# Design review: a minibinder against a Pseudomonas DUF1353 protein

The target is a DUF1353 domain-containing protein from Pseudomonas, possibly one domain of the full protein. Its site consists of a helical stretch and the loops beside it. The binder has 84 residues and meets the site with two helices and their connecting loop.

Target sequence: MPKPGFSAQPILRPFRSAQSCELWTLMNTVYYVSQAGRTYEAPRGMLTDLASIPTLATGLFRGVDHRAPGVIHDARYLLSPVTGEKRADLDSLFAEMCLLQGASPLQGSALHTGLELGGWHAWDDCQAAGVTWGDFDVSVLTDEEIADYRVRFKIADLRPSLRA

Starting binder: MIEKEIEEVKRENREDLEKKRKKLFREFLERFEKVEEKYGLDNVPEEEEKEMLKFAREITEEFSKYMGKKNKEKRKRILEILRR

Co-folded model of the target and the binder:
Amino acid sequence: MPKPGFSAQPILRPFRSAQSCELWTLMNTVYYVSQAGRTYEAPRGMLTDLASIPTLATGLFRGVDHRAPGVIHDARYLLSPVTGEKRADLDSLFAEMCLLQGASPLQGSALHTGLELGGWHAWDDCQAAGVTWGDFDVSVLTDEEIADYRVRFKIADLRPSLRA
Amino acid sequence: MIEKEIEEVKRENREDLEKKRKKLFREFLERFEKVEEKYGLDNVPEEEEKEMLKFAREITEEFSKYMGKKNKEKRKRILEILRR
């Protein structure tokens, strides 16, 4: 039975969004292998808020390295329209990943609850966004490059040529 | 305008869901904080962990039902606007 785990630590570059939301650009592709043996990729170039739950919730992330779990979870939300993955499964996966990264069972349930309650907004936005695999290969780039990406979000096939 | 009315219905739905979400999560966090304060994260008795998991499920189920209800209401309102 394969051990669950991350292929690498995420390398994250801070990005201050025009919406005043603090985001992170994923600079390397990361995989998670789940307890069920499934593999979940977070491609280089995605923007992530690390599955943010309000930081005012004292203790939720205490002792938990949620960065890799957040990267994987956010990537799968964004890609779910093309992968067919379900929100409930991805939220359970986040809790699984956080337990691996140091969460107590209590913290895991709290983080899962926060996503179950708070993730509907992000989930709906991801269903509407039209993002494809092609949207990630070039997104480790500068703000200029991110702006160019926004102009061309409907030309997702650009990424497959860059990926080859 | 029909498009403006539809957008207002969607906005109201989103606000209702966000308000309910915040209320339910605050209730969960209040209980979480009491358990953390009493035991610390490392020493929570197994029974207390089971009770918190049960509460977590109850909270998420309540929100899921609420969201289903409000989304059904949203769809009905949008269909009514489109029939005009």

All structures and binding changes here are computed from modelled interfaces, not measured. Each mutant is built on and compared with the reference, the best binder so far.

## 1. R14S and F28N

In binder helix 1, Arg14 hydrogen-bonds to target His121 and forms a salt bridge with Asp125, while Phe28 lies against target Ala110 and Thr113. With both edits in place, predicted binding is weaker than for the reference. The mutant cannot be placed reliably, and either lost polar pairing or lost aromatic packing could be responsible.

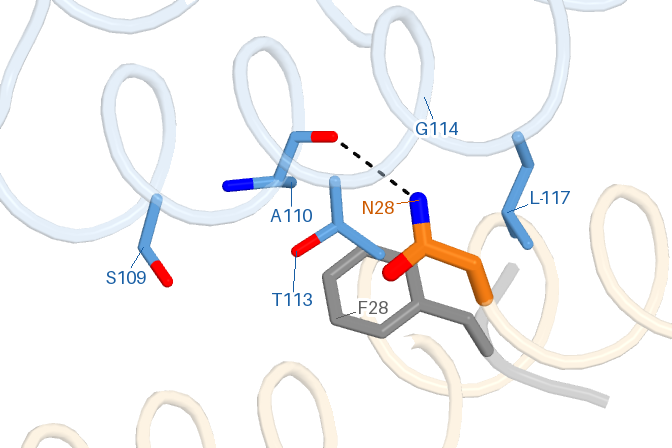
F28N near target Ala110 and Thr113, with the old side chain gray, the new one orange and target residues blue. In every panel, a dashed line is a polar contact in that particular model; only those that persist from model to model count as bonds in the text.

## 2. F25N and I59N

Binder Phe25, in helix 1, covers target Thr113, Gly114 and Leu117, and Ile59 reaches that leucine from binder helix 2. The predicted outcome is a loss of affinity, with no dependable bound structure. Asparagine is costly to bury without hydrogen-bond partners, so it probably suits this largely nonpolar patch poorly.

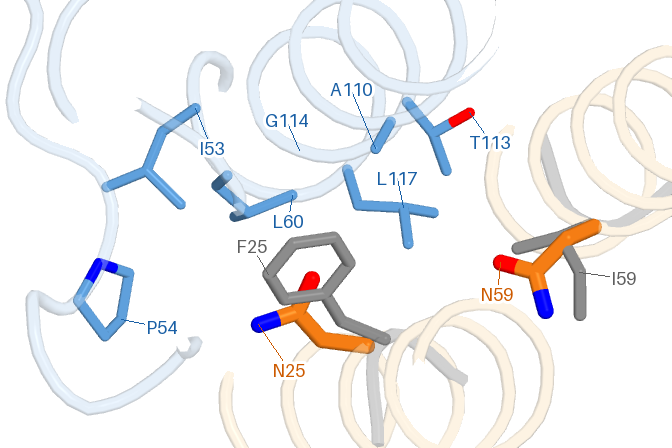
F25N and I59N laid onto the reference pose, near target Thr113, Gly114 and Leu117.

## 3. F25M and E33K

Binder Phe25 changes again, now with Glu33, a helix 1 residue that grazes target Thr58. The pair makes for an essentially unchanged binder in the prediction and is not kept. Met25 retains target Gly114 and Leu117 but not Thr113, Lys33 finds no lasting partner, and binder Leu29 loses target Ala57. A flexible hydrophobic chain seems able to stand in for the ring.

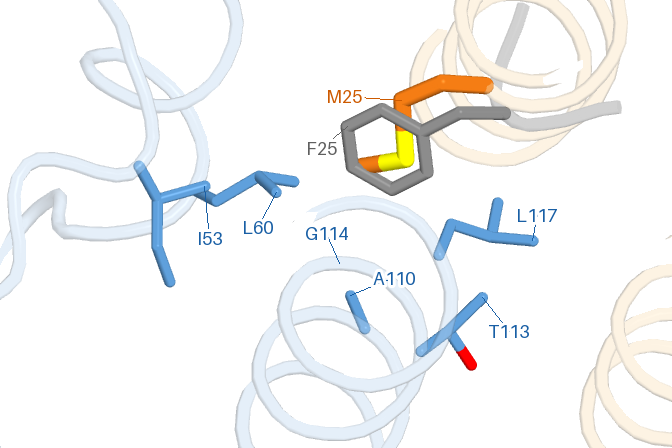
F25M beside target Thr113, Gly114 and Leu117.

## 4. F28I and L41Y

Binder Phe28 rests on target Ala110 and Thr113, and Leu41, in the binder loop, meets target Gln107. With these edits, computed binding is weaker than for the reference. The new contacts are uncertain. Isoleucine may lack the ring's reach, or tyrosine may crowd the loop.

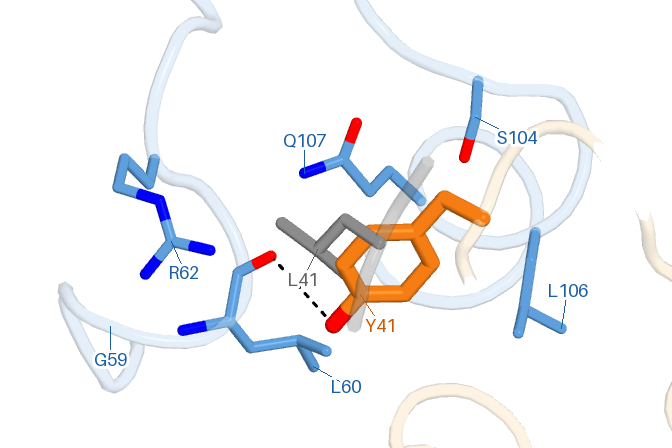
L41Y near target Arg62, Ser104 and Gln107.

## 5. A56P

Ala56, in binder helix 2, sits against target Thr113. The prediction for A56P is a loss of affinity, and no clear binding mode emerges. Proline lacks the backbone hydrogen-bond donor a helix relies on, so it likely distorts helix 2.

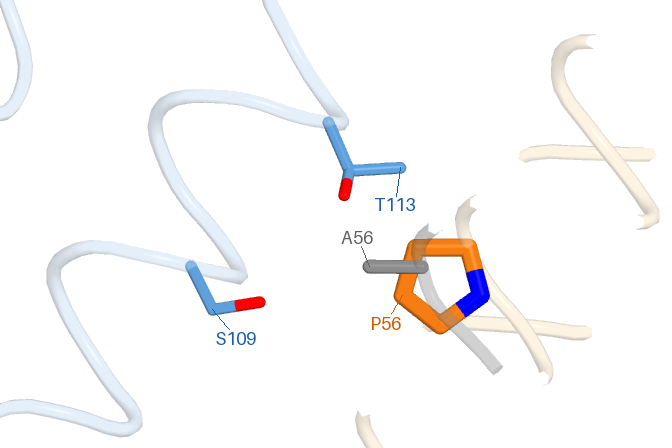
A56P opposite target Ser109 and Thr113.

## 6. R14N and E36R

In binder helix 1, Arg14 pairs with target His121 and Asp125, while Glu36 only brushes target Gly59 and Arg62. The modelled binder is about as good as the reference, which stays. Asn14 lies against target Trp120, Arg36 skims target Leu106, and binder Leu29 loses target Ala57. The arginine's polar contacts at position 14 appear dispensable.

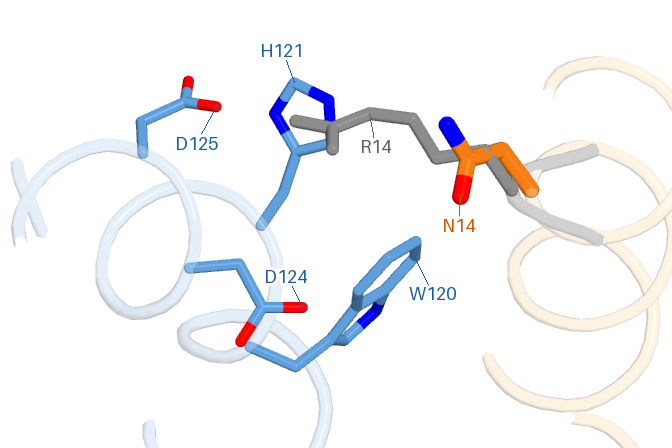
R14N near target Trp120, His121 and Asp125.

## 7. R21K and V44I

Arg21, in binder helix 1, lies over target Leu117 and Gly118. Val44, in the binder loop, hardly reaches target Leu106. With both edits in place, binding is predicted to weaken. The mutant has no trustworthy placement, so contacts do not explain the cost of these conservative swaps.

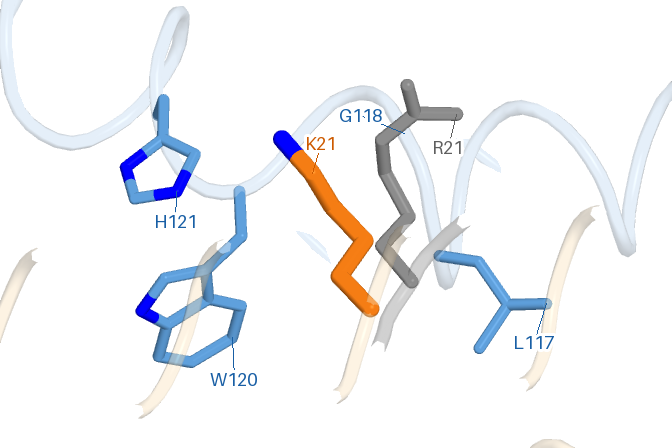
R21K beside target Leu117 and Gly118.

## 8. L17E and F32N

In binder helix 1, Leu17 touches target Trp120, and Phe32 bridges the target's loop (Gly59, Leu60) and helix (Leu106, Gln107, Ala110). The predicted outcome is a large loss of affinity, with the bound arrangement unresolved. Removing the broadly engaged ring is a plausible cause, but the new charge near the tryptophan may also contribute.

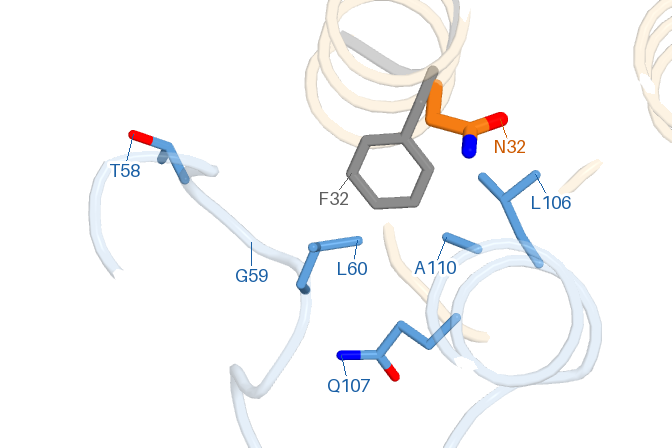
F32N laid onto the reference pose, among target Gly59, Leu60, Leu106, Gln107 and Ala110.

## 9. R14H

Binder Arg14, the partner of target His121 and Asp125, now changes alone. R14H makes for a binder of about the same predicted strength and is not adopted. His14 still touches target His121 but has neither the hydrogen bond nor the salt bridge. Both probably add little, as is common where water competes for polar groups.

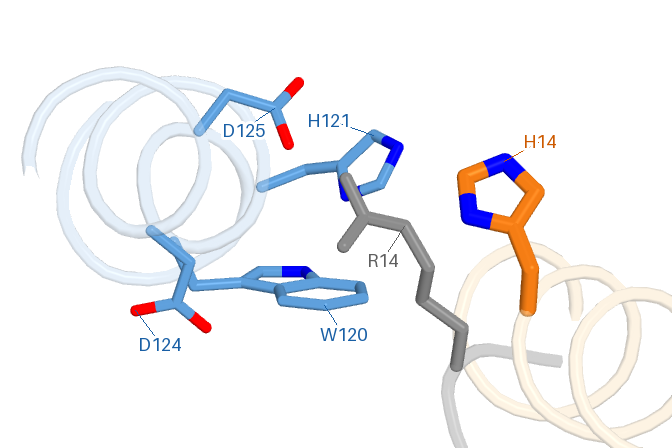
R14H near target Trp120, His121 and Asp125.

## 10. L17Q and F63I

Binder Leu17 and Phe63, one on each helix, both contact target Trp120, and Phe63 also meets target Leu117. With these edits, expected binding is weaker than for the reference. No reliable structure results, though thinner hydrophobic cover around the tryptophan is a reasonable explanation.

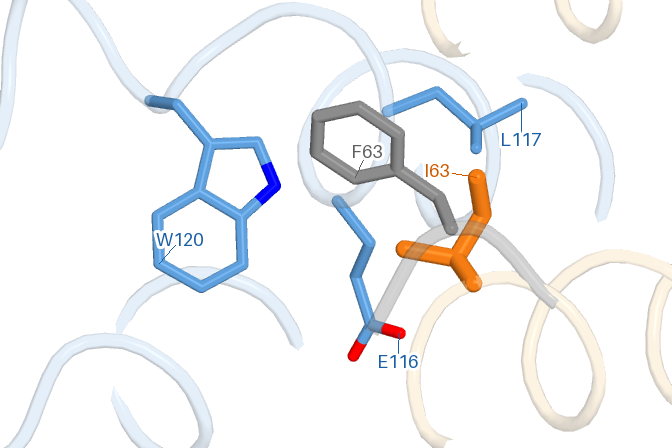
F63I beside target Glu116, Leu117 and Trp120.

## 11. E33D and V35L

In binder helix 1, Glu33 grazes target Thr58 and Val35 rests on target Leu106. The predicted outcome is a gain of affinity, and this mutant becomes the reference. Asp33 has no persistent contact, Leu35 stays on target Leu106, and binder Ile59 gains target Thr113. Leucine's longer reach may improve the fit, although neither edit is tested alone.

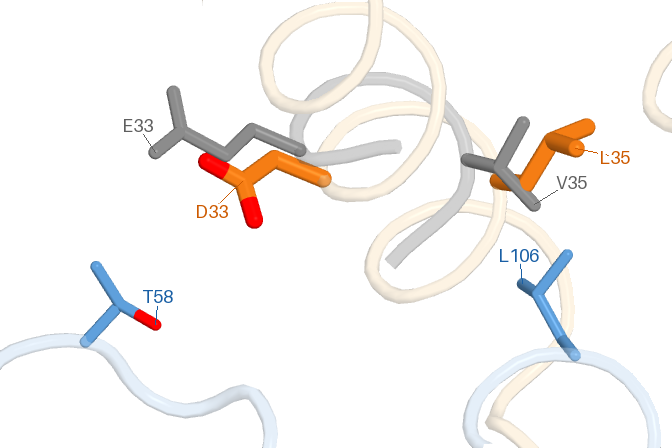
V35L and E33D with target Leu106 and Thr58.

## 12. A56N

Binder Ala56 faces target Thr113 from helix 2. In the prediction, A56N makes for a worse binder and is dropped. Asn56 hydrogen-bonds to target Ser109 and binder Phe25 gains target Pro54, so the new contacts do not account for the result. Burying a larger, polar group may cost more than the bond returns.

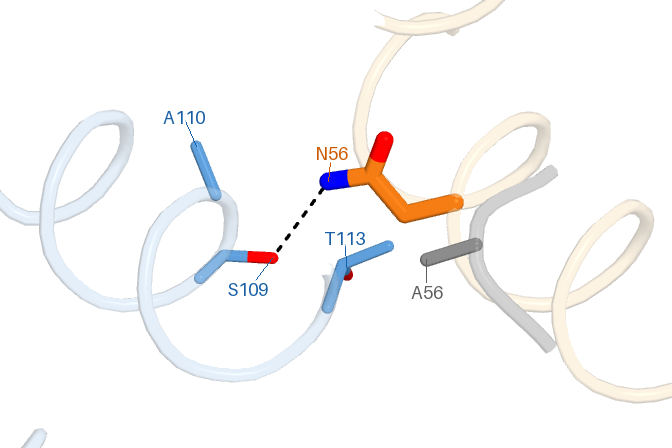
A56N opposite target Ser109, Ala110 and Thr113.

## 13. R21G

Binder Arg21 extends from helix 1 across target Leu117 and Gly118. With R21G in place, predicted binding is far stronger, and the mutant becomes the reference. Gly21 scarcely meets target Leu117, but binder Leu24 now settles on it, and binder Phe25 reaches target Ile53. Removing a long, charged chain may let the helix seat more closely, which the earlier lysine would not have allowed.

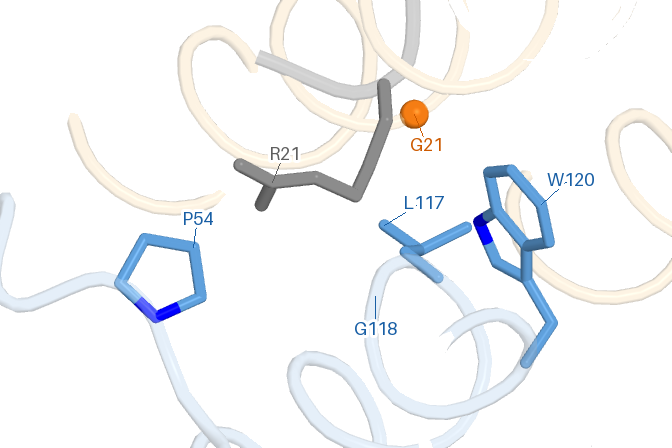
R21G near target Leu117, Gly118 and Trp120.

## 14. E18M and M52F

Glu18, in binder helix 1, lightly touches target Trp120, and Met52, in binder helix 2, lies on target Leu106. The predicted outcome is no real change in affinity, so the reference stays. Met18 engages target Trp120, Phe52 covers target Leu106 and Ser109, and binder Ile59 shifts from target Thr113 to Leu117. The contacts leave unclear why the added packing brings no benefit.

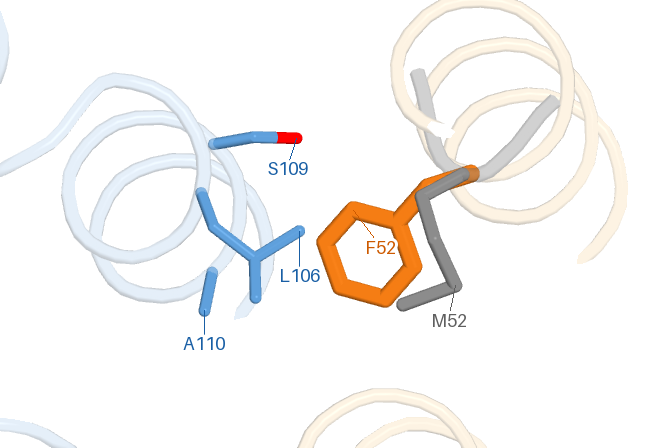
M52F beside target Leu106, Ser109 and Ala110.

## 15. D42H and E49L

Asp42, in the binder loop, just reaches target Ser104, and Glu49, in binder helix 2, skims target Pro105. The pair makes for a better binder in the prediction and is carried forward. His42 rests on target Ser104, and Leu49 covers target Pro105 and Leu106. Binder Leu41 gains a backbone hydrogen bond to target Ser104, and binder Val44 closes on target Leu106. Replacing acidic groups probably lets this region approach a mostly nonpolar surface, though each edit's share is unknown.

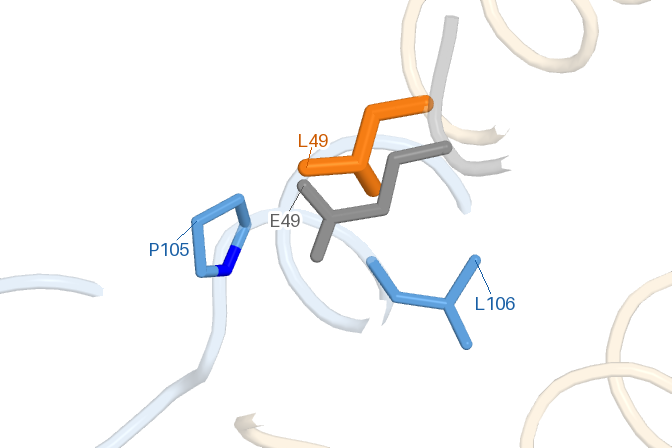
E49L beside target Pro105 and Leu106.

## The final design

The best design is mutant 15, which carries R21G, E33D, V35L, D42H and E49L. It is predicted to bind far better than the start, and its interface is modelled with confidence.

Final binder: MIEKEIEEVKRENREDLEKKGKKLFREFLERFDKLEEKYGLHNVPEEELKEMLKFAREITEEFSKYMGKKNKEKRKRILEILRR

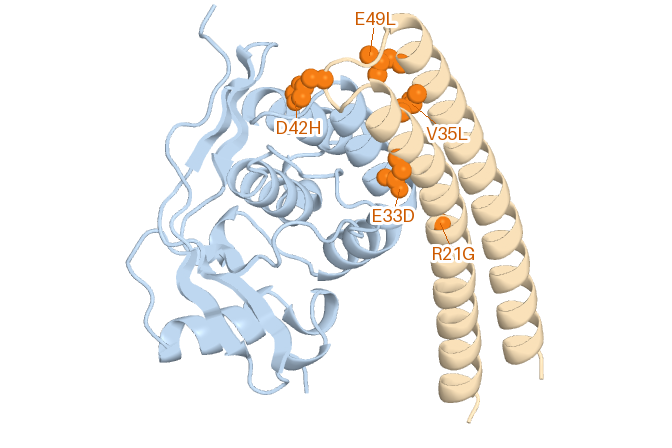
The final complex, with the target pale blue, the binder pale orange and side chains that differ from the start as orange spheres.

## What this target wants

The predictions favor hydrophobic cover along the target from Pro105 to Trp120. Binder Phe32 spans the target's loop and helix, while binder Phe25 and Phe28 cover the middle of the site, with methionine apparently tolerated at 25. Binder Leu17, Phe63 and Met67 surround target Trp120. At the other end, the favored combination places binder Leu35 and Leu49 on target Leu106, and binder Leu41 and His42 by target Ser104.

Small residues are favored at two binder positions. Glycine at 21 gives the only predicted gain traced to a single edit, and alanine at 56 outperforms proline and asparagine. Position 14 accepts histidine and seems not to need a salt bridge.

The predictions argue against proline within helix 2 and against polar replacements at binder positions 17, 25, 28, 32 and 59, although the evidence on those positions comes from paired edits. An added contact or hydrogen bond does not by itself mean stronger predicted binding.